Fitting a minibinder to very short patch repair protein

The surface this binder covers lies near the C-terminus of very short patch repair protein from Actinomycetes. It comprises a strand, a neighbouring helix and the adjoining loops, with a mix of hydrophobic and charged side chains.

The target sequence is: MSRQRSKNTAPEVRVRKILHSRGIRFRTDVKLEADLRTRADIAWRQLGLAIFIDGCFWHGCPEHATRPAANADWWARKLDNNVERDRQTDAVLRGRGWMVRRYWEHECADSVADDISSVINLLRLRPDRP

The 91-residue starting binder is: RLKIYEAKIEKKDGNIYLYLQDDKGVIAVNFGLKKNATSIQFVKQFLKLMKSLKEIKEKEIKGKTDEELYDILKEKAKKNKLFKEVFKLIQ

A model of the two together, with the target as the first chain:
């Protein structure tokens, strides 16, 4: 069982490959704040954009989350705690100026990349400054 | 494309913020205006953003004069909440 969030998962790699093929530069496995343990799967520090690609099991995906039959009560509490931790993390990061976007690993990688690209384009469209 | 279902404009600390809500959260865009920035500079960047959101087509704005761009914003404001909020802001 993973000790922490998995890195370089197949869905995550697929999204990154699409972004790269579009000429979009990014950082991966980014420590967002020195005092926080949280690391984004993909980030743009200058834009303040942090991306998380969430596994369906650990993050409570309503479509694909499964509960192991053994120790069902323990697993229910574990999954609920993970969902609450994600919510708290997102709130803290947003309070510090980060734009946080979470995508499920089951989402189509092309659609995820399109969404990210659109957000980047919006964040880069700034008026001229006097 | 982004499925924006709610938008809001706020002037705060000498900046103009556009907040766009979708199913993934809020996207905050800072337009950053100094006190001597012209309204047409803001309108041009706003229309560029609306093109990126597919709320206006390039052919509608390319080659237009400043006066024509204001007229376009004014007409769009009659039918679109976000354009209406921006039009009110530059009054």
């Amino acid at each position: 069982m993973s000790r922490q969030r998995s890195k370089n998962t197949a869905p995550e790699v697929r999204v990154r490959k699409i972004l790269h093929s579009r000429g979009i530069r990014f950082r991966t496995d980014v420590k967002l704040e020195a005092d926080l343990r949280t690391r984004a799967d993909i980030a743009w520090r200058q834009l303040g954009l942090a991306i998380f690609i969430d596994g369906c099991f650990w993050h409570g995906c309503p479509e694909h989350a499964t509960r192991p039959a053994a120790n069902a009560d323990w697993w229910a509490r574990k999954l609920d705690n993970n969902v609450e931790r994600d919510r708290q993390t997102d709130a803290v990061l947003r309070g510090r100026g980060w734009m946080v976007r979470r995508y499920w690993e089951h989402e189509c990688a092309d659609s995820v990349a399109d969404d990210i690209s659109s957000v980047i384009n919006l964040l880069r469209l700034r008026p001229d400054r006097p | 494309r982004l499925k924006i279902y709610e938008a809001k404009i706020e002037k705060k600390d000498g900046n103009i913020y556009l907040y766009l809500q979708d199913d993934k959260g809020v996207i905050a865009v800072n337009f950053g205006l100094k006190k001597n920035a012209t309204s047409i500079q803001f309108v041009k960047q706003f229309l560029k953003l609306m093109k990126s959101l597919k709320e206006i087509k390039e052919k509608e704005i390319k080659g237009k004069t400043d006066e024509e761009l204001y007229d376009i914003l004014k007409e769009k404001a009659k039918k679109n909440k976000l354009f209406k909020e921006v039009f009110k802001l530059i009054q």

All structures and binding effects here are a prediction model's estimates, presumably sensible but never measured. Each mutant is made from the parent, the best design so far, and compared with it. Residues numbered 99 or higher below are the target's, and all others are the binder's.

What happens with isoleucine in place of Ala37, which has no lasting target contact, and lysine in place of Gln45, which rests against Pro127 from the binder's first helix? Predicted binding is much stronger, and this mutant becomes the parent. Lys45 still meets Pro127, Ile37 stays off the interface, and Ile27 loses Met99 and Leu122. These contacts do not explain the gain, and neither substitution can be credited alone.

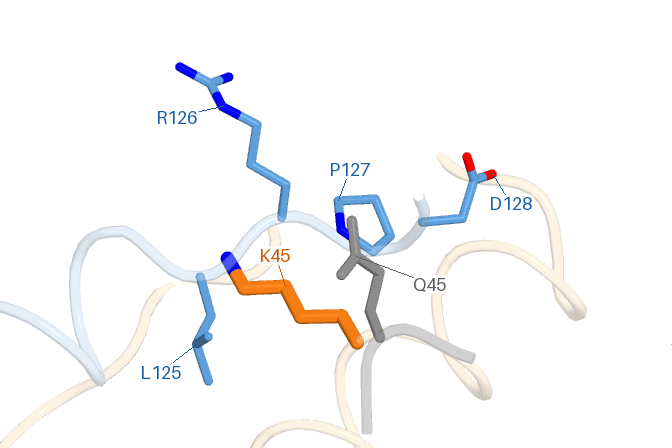
Lysine in place of Gln45 near target residues Leu125 to Asp128, with the old side chain gray, the new one orange and the target's residues blue. Only one of the repeated predictions is pictured each time, with dashes for its possible hydrogen bonds; only those that persist from model to model count as bonds in the text.

Asp22, on the binder's second strand, forms a salt bridge with Arg101, while Lys45 touches Pro127. What follows from glutamate in place of Asp22 and glycine in place of Lys45? The pair is predicted to destabilize the complex severely. No reliable binding arrangement emerges. The longer acid may misalign the salt bridge, or glycine may loosen the helix.

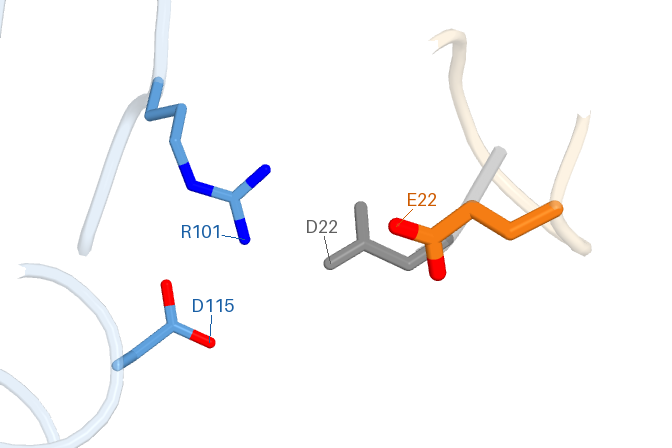
Glutamate in place of Asp22, overlaid on the parent's pose beside target Arg101 and Asp115.

How does the binder fare with phenylalanine in place of both Ile27, which meets Val119 from the third strand, and Leu49, which meets Leu122 and Leu125 from the first helix? It is predicted to bind far worse. Its placement becomes uncertain, perhaps because one or both rigid rings are too bulky for this hydrophobic surface.

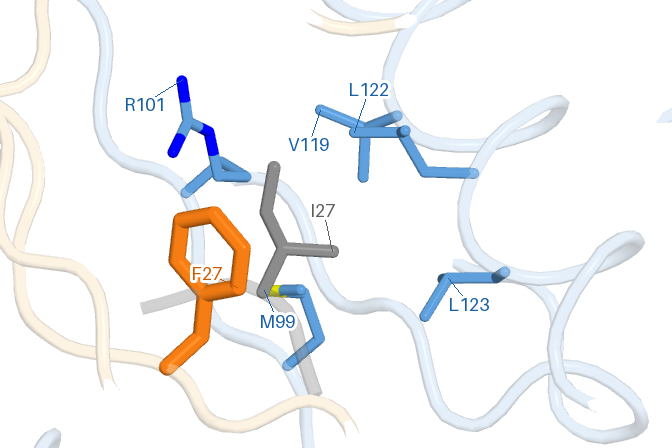
Phenylalanine in place of Ile27, with target Met99, Arg101, Val119, Leu122 and Leu123.

What about alanine in place of Leu49, against those same two leucines, with lysine in place of Leu33, a loop residue off the interface? This is expected to enhance affinity, and both substitutions are carried forward. Ala49 only grazes the leucines, but Leu20 gains Leu122, Ile27 trades Val119 for Met99, and Arg1 makes a backbone hydrogen bond to Asp115. Leu2 leaves Leu122, and Asp22 no longer lies near the like-charged Asp115. A smaller side chain may let the binder settle more favorably, though Lys33 could contribute.

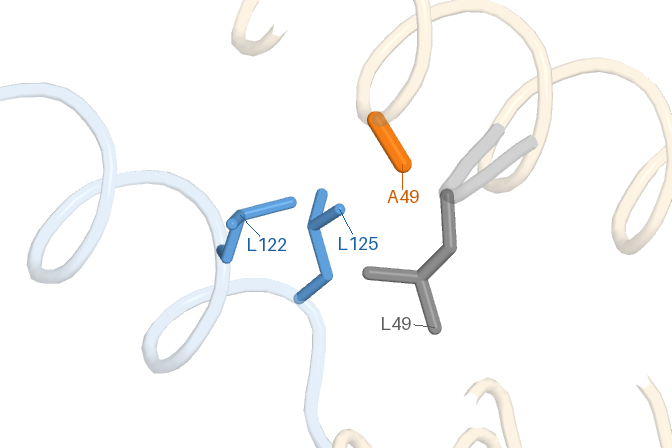
Alanine in place of Leu49, facing target Leu122 and Leu125.

Leu2, in the binder's opening loop, lies against Asp115, Ser118 and Val119. What comes of histidine in place of Leu2 and tryptophan in place of the lightly touching Ala49? Predicted binding is far weaker. With no dependable pose, the cause is a guess: tryptophan may crowd the target helix, and polar histidine may be a poor partner for Val119.

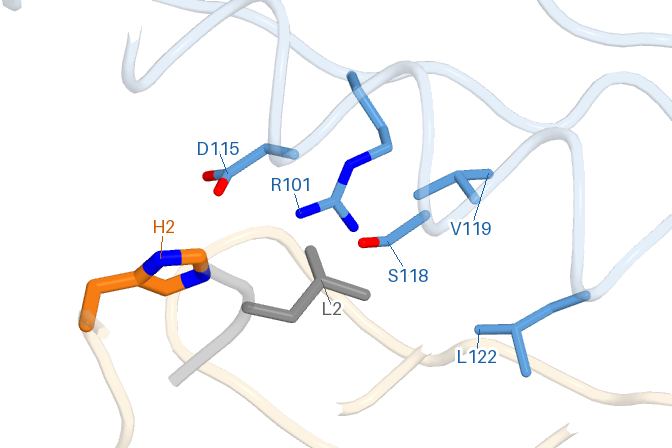
Histidine in place of Leu2, overlaid on the parent's pose near target Asp115, Ser118 and Val119.

The loop residue Lys24 lies along Arg101 and Tyr103, hydrogen-bonds to the Arg102 backbone and pairs with Glu107. What is the effect of alanine in place of Lys24, with asparagine in place of Ala49 beside the target leucines? The substitutions are predicted to weaken binding greatly, and the binder finds no convincing position. Alanine has neither lysine's reach nor its charge, and asparagine brings a polar amide to a greasy patch, so either could be responsible.

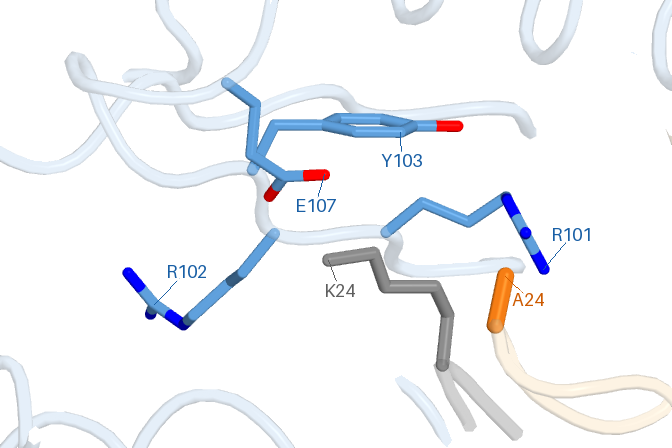
Alanine in place of Lys24, overlaid on the parent's pose with target Arg101, Arg102, Tyr103 and Glu107.

On the third strand, Ile27 now contacts Met99 and Leu122, and Asn30 skims Leu125, Arg126 and Pro127. What does methionine in place of each do? It is expected to reduce affinity sharply. Met27 touches Met99 and Arg101 but not Leu122, and Met30 rests on Pro127. Branched isoleucine may support the strand and fit the surface better than flexible methionine, although the two changes cannot be separated.

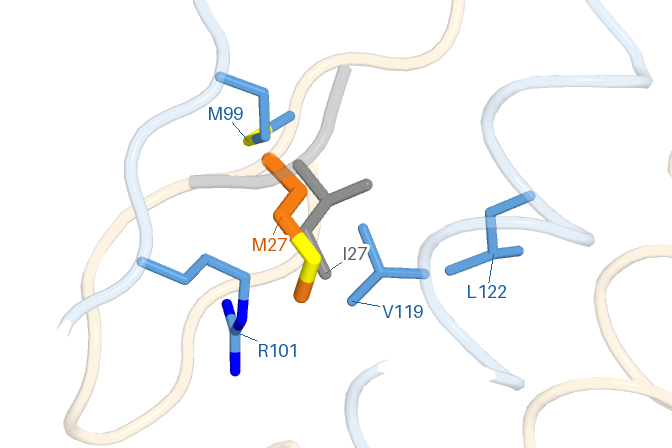
Methionine in place of Ile27, among target Met99, Arg101, Val119 and Leu122.

In this parent, Lys45 hydrogen-bonds to the Leu125 backbone. How does asparagine in place of Lys45 fare, together with glutamate in place of the glancing Asn30? The mutant is predicted to bind worse. Glu30 lies against Arg126 without forming a salt bridge, Asn45 only brushes Leu125, and Phe31 loses its contact with that leucine. Asparagine is probably too short to keep the hydrogen bond.

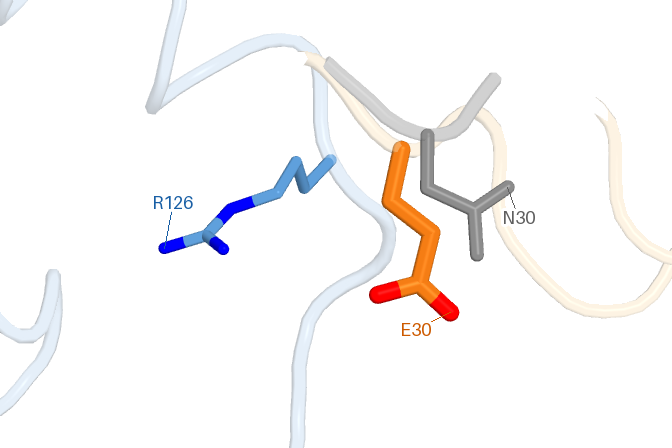
Glutamate in place of Asn30, beside target Arg126.

What results from isoleucine in place of both Leu2, on the target helix, and Lys24, which links the target strand and Glu107? A large destabilization of the complex is predicted. Ile2 gains a backbone hydrogen bond to Asp115 but loses Val119. Ile24 still lies on Arg101 and Tyr103, yet the salt bridge and the bond to Arg102 are gone, which suggests that packing alone cannot replace lysine's charged tip.

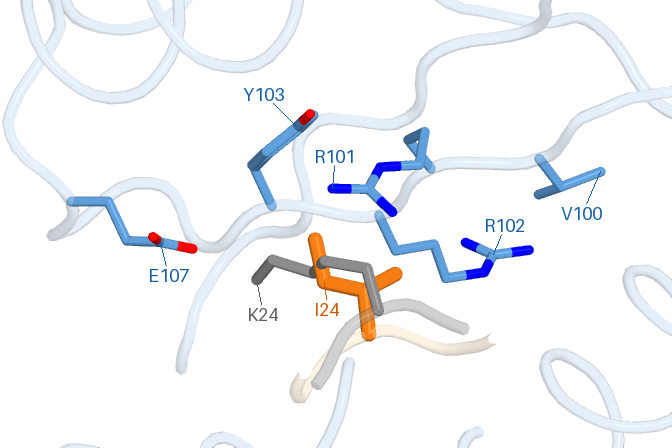
Isoleucine in place of Lys24, with target residues Val100 to Tyr103 and Glu107.

Arg1 makes a backbone hydrogen bond to Asp115, and Ala49 grazes Leu122 and Leu125. What of lysine in place of Arg1 and threonine in place of Ala49? Predicted binding is weaker. Lys1 holds no lasting contact, Leu2 leaves Asp115, and Asp22 again sits near that acid. Thr49 touches as lightly as alanine, while Ile27 exchanges Met99 and Leu122 for Val119. The earlier settling seems partly undone, possibly by threonine's extra bulk.

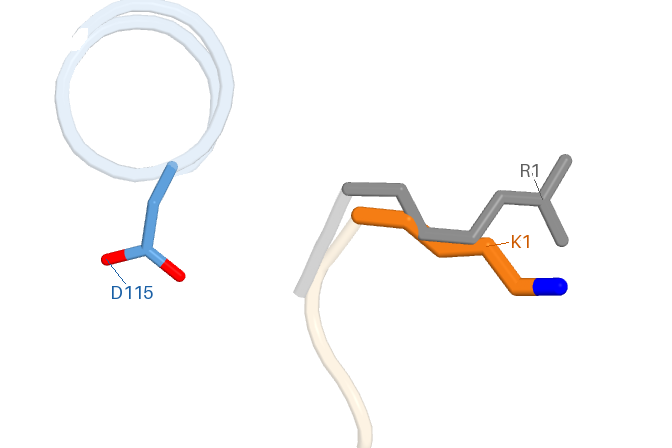
Lysine in place of Arg1, near target Asp115.

In the first helix, Ser52 touches Leu122 and makes a backbone hydrogen bond to Ser118, whereas Phe42 has no regular target partner. What happens with glutamate in place of Ser52 and leucine in place of Phe42? The pair is predicted to stabilize the complex, giving a new parent. Glu52 lies against Ser118, Asn121 and Leu122 and hydrogen-bonds to the first two. Ile27 gains Arg101 and Val119 while losing Leu122. Broader coverage of the target helix is a plausible cause, though Leu42 may also matter.

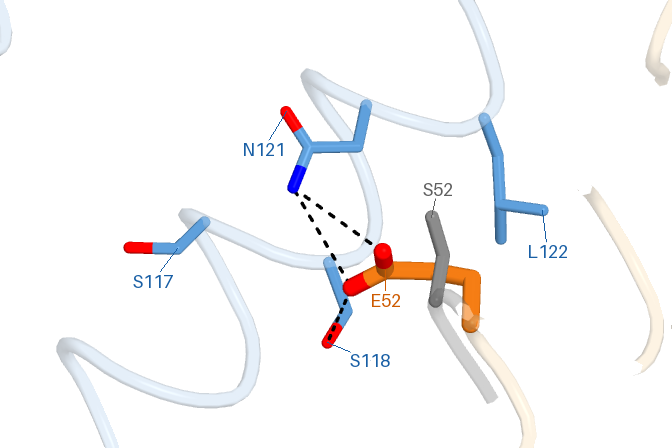
Glutamate in place of Ser52, with target Ser117, Ser118, Asn121 and Leu122.

What follows from valine in place of Glu52, with those hydrogen bonds, and arginine in place of Lys45, bonded to the Leu125 backbone? Predicted binding is essentially unchanged, so the parent stays. Val52 covers the same three residues without hydrogen bonds, hinting that packing matters more here. Arg45 just brushes Leu125 and Pro127, and Phe31 loses Leu125.

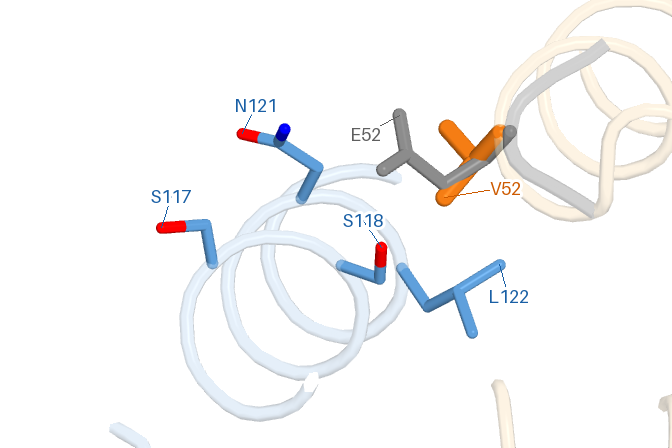
Valine in place of Glu52, facing target Ser117, Ser118, Asn121 and Leu122.

And if valine in place of Glu52 comes instead with histidine in place of Lys48, a first-helix residue resting on Leu125? The mutant is predicted to bind about as well as the parent, which is retained. Val52 again keeps glutamate's packing partners, while His48 makes only slight contact with Leu125. Unless the effects cancel, neither the Glu52 hydrogen bonds nor the close Lys48 contact appears essential.

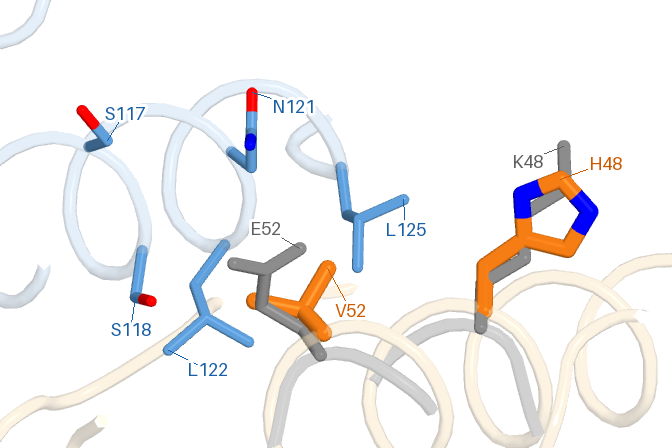
Valine in place of Glu52 and histidine in place of Lys48, with target Ser118, Asn121, Leu122 and Leu125.

Ile27 sits against Met99, Arg101 and Val119, and Ala49 still grazes the target leucines. How do leucine in place of Ile27 and tyrosine in place of Ala49 fare? They are expected to reduce affinity greatly. Tyr49 presses on both leucines and hydrogen-bonds to the backbone of Leu125 and Arg126, and Leu27 meets Met99, Leu122 and Leu123. Leu2 and Leu53 gain Leu122, but Leu20 and Val29 lose it, and Phe31 loses Leu125. The ring may win its contacts by displacing the binder's strands.

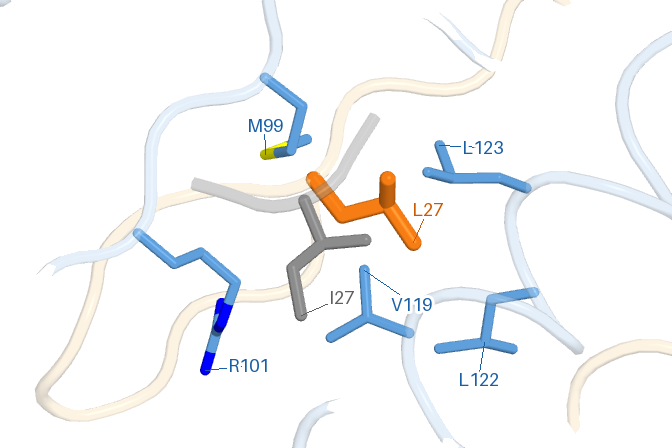
Leucine in place of Ile27, with target Met99, Arg101, Val119, Leu122 and Leu123.

What about phenylalanine in place of Asp22, the salt-bridge partner of Arg101, and tyrosine in place of Ile27, between Met99, Arg101 and Val119? This mutant is predicted to bind much worse and cannot be placed with confidence. Phenylalanine cannot form the salt bridge, and a ring at position 27 may again fit poorly.

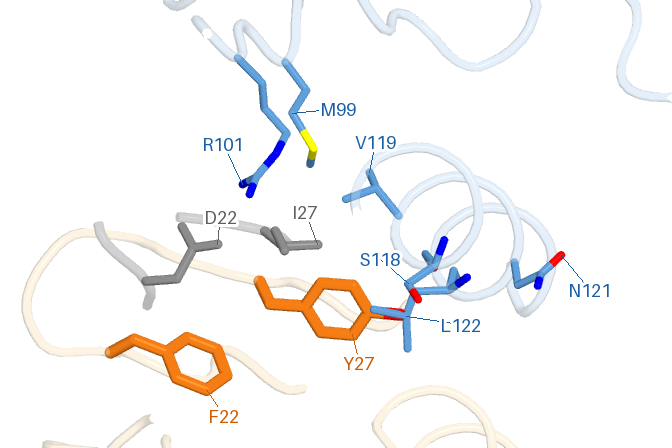
Tyrosine in place of Ile27 and phenylalanine in place of Asp22, overlaid on the parent's pose near target Met99, Arg101, Val119 and Leu122.

Lys45 bonds to the Leu125 backbone, and Glu52 to Ser118 and Asn121. What comes of glutamate in place of Lys45 and phenylalanine in place of Glu52? Together they are predicted to weaken binding. Phe52 covers Asn121, Leu122 and Leu125 but leaves Ser118, and Glu45 hardly reaches Leu125. The exposed carbonyls at the end of the target helix probably suit a positive side chain better than an acid, though the ring may share the blame.

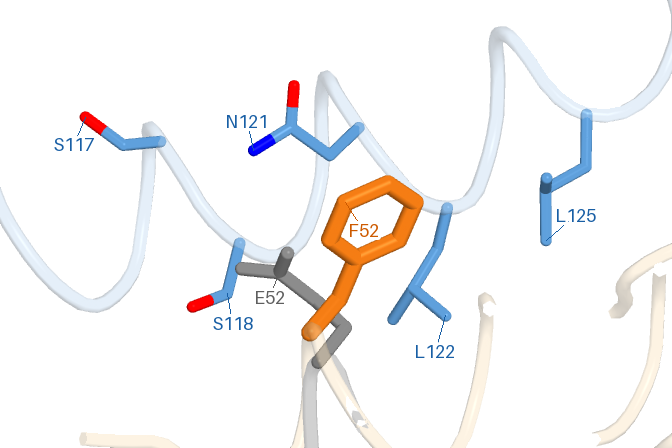
Phenylalanine in place of Glu52, near target Ser118, Asn121, Leu122 and Leu125.

What is the effect of arginine in place of the Leu125-bonded Lys45, with glutamate in place of Tyr70, which is off the interface in the second helix? No appreciable change in affinity is expected, and the parent is kept. Arg45 rests on Pro127, and Phe31 loses Leu125. Another long, positive side chain seems an adequate replacement, even without the hydrogen bond.

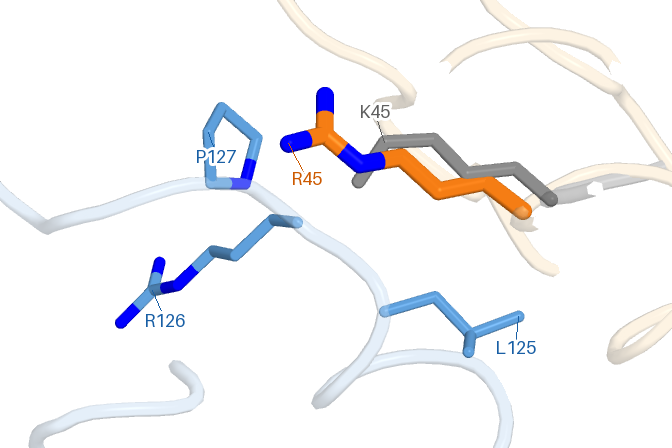
Arginine in place of Lys45, beside target Leu125, Arg126 and Pro127.

The best design overall carries Lys33, Ile37, Leu42, Lys45, Ala49 and Glu52. It has a confidently modelled interface and is predicted to bind far better than the starting binder.

Its sequence is: RLKIYEAKIEKKDGNIYLYLQDDKGVIAVNFGKKKNITSIQLVKKFLKAMKELKEIKEKEIKGKTDEELYDILKEKAKKNKLFKEVFKLIQ

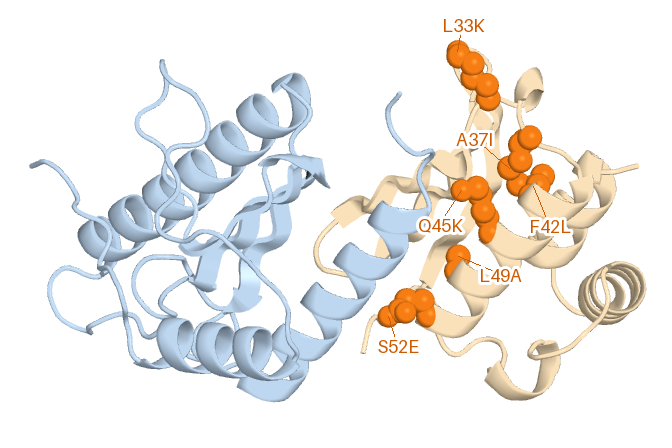
The whole final complex, with the target pale blue, the binder pale orange and side chains that differ from the start as orange spheres.

Since substitutions always come in pairs, the preferences of single positions are inferences. Along the target strand, the predictions favor complementary charges: aspartate at binder position 22 for Arg101, and lysine at 24 for Glu107 and the Arg102 backbone. Beside these they favor a hydrophobic layer, with Ile27 on Met99 and Val119, Leu2 on Val119, Leu20 and Val29 on Leu122, and Phe31 on Leu125, edged by Arg1's backbone bond to Asp115.

On the binder's first helix, the predictions favor a long, positive side chain at 45, a small alanine at 49, and glutamate or valine at 52 to cover Ser118, Asn121 and Leu122. They argue against removing the charge pairs, replacing Ile27 even with a similar hydrophobic residue, putting a short or acidic residue at 45, or placing an aromatic or polar one at 49, even when it adds contacts of its own.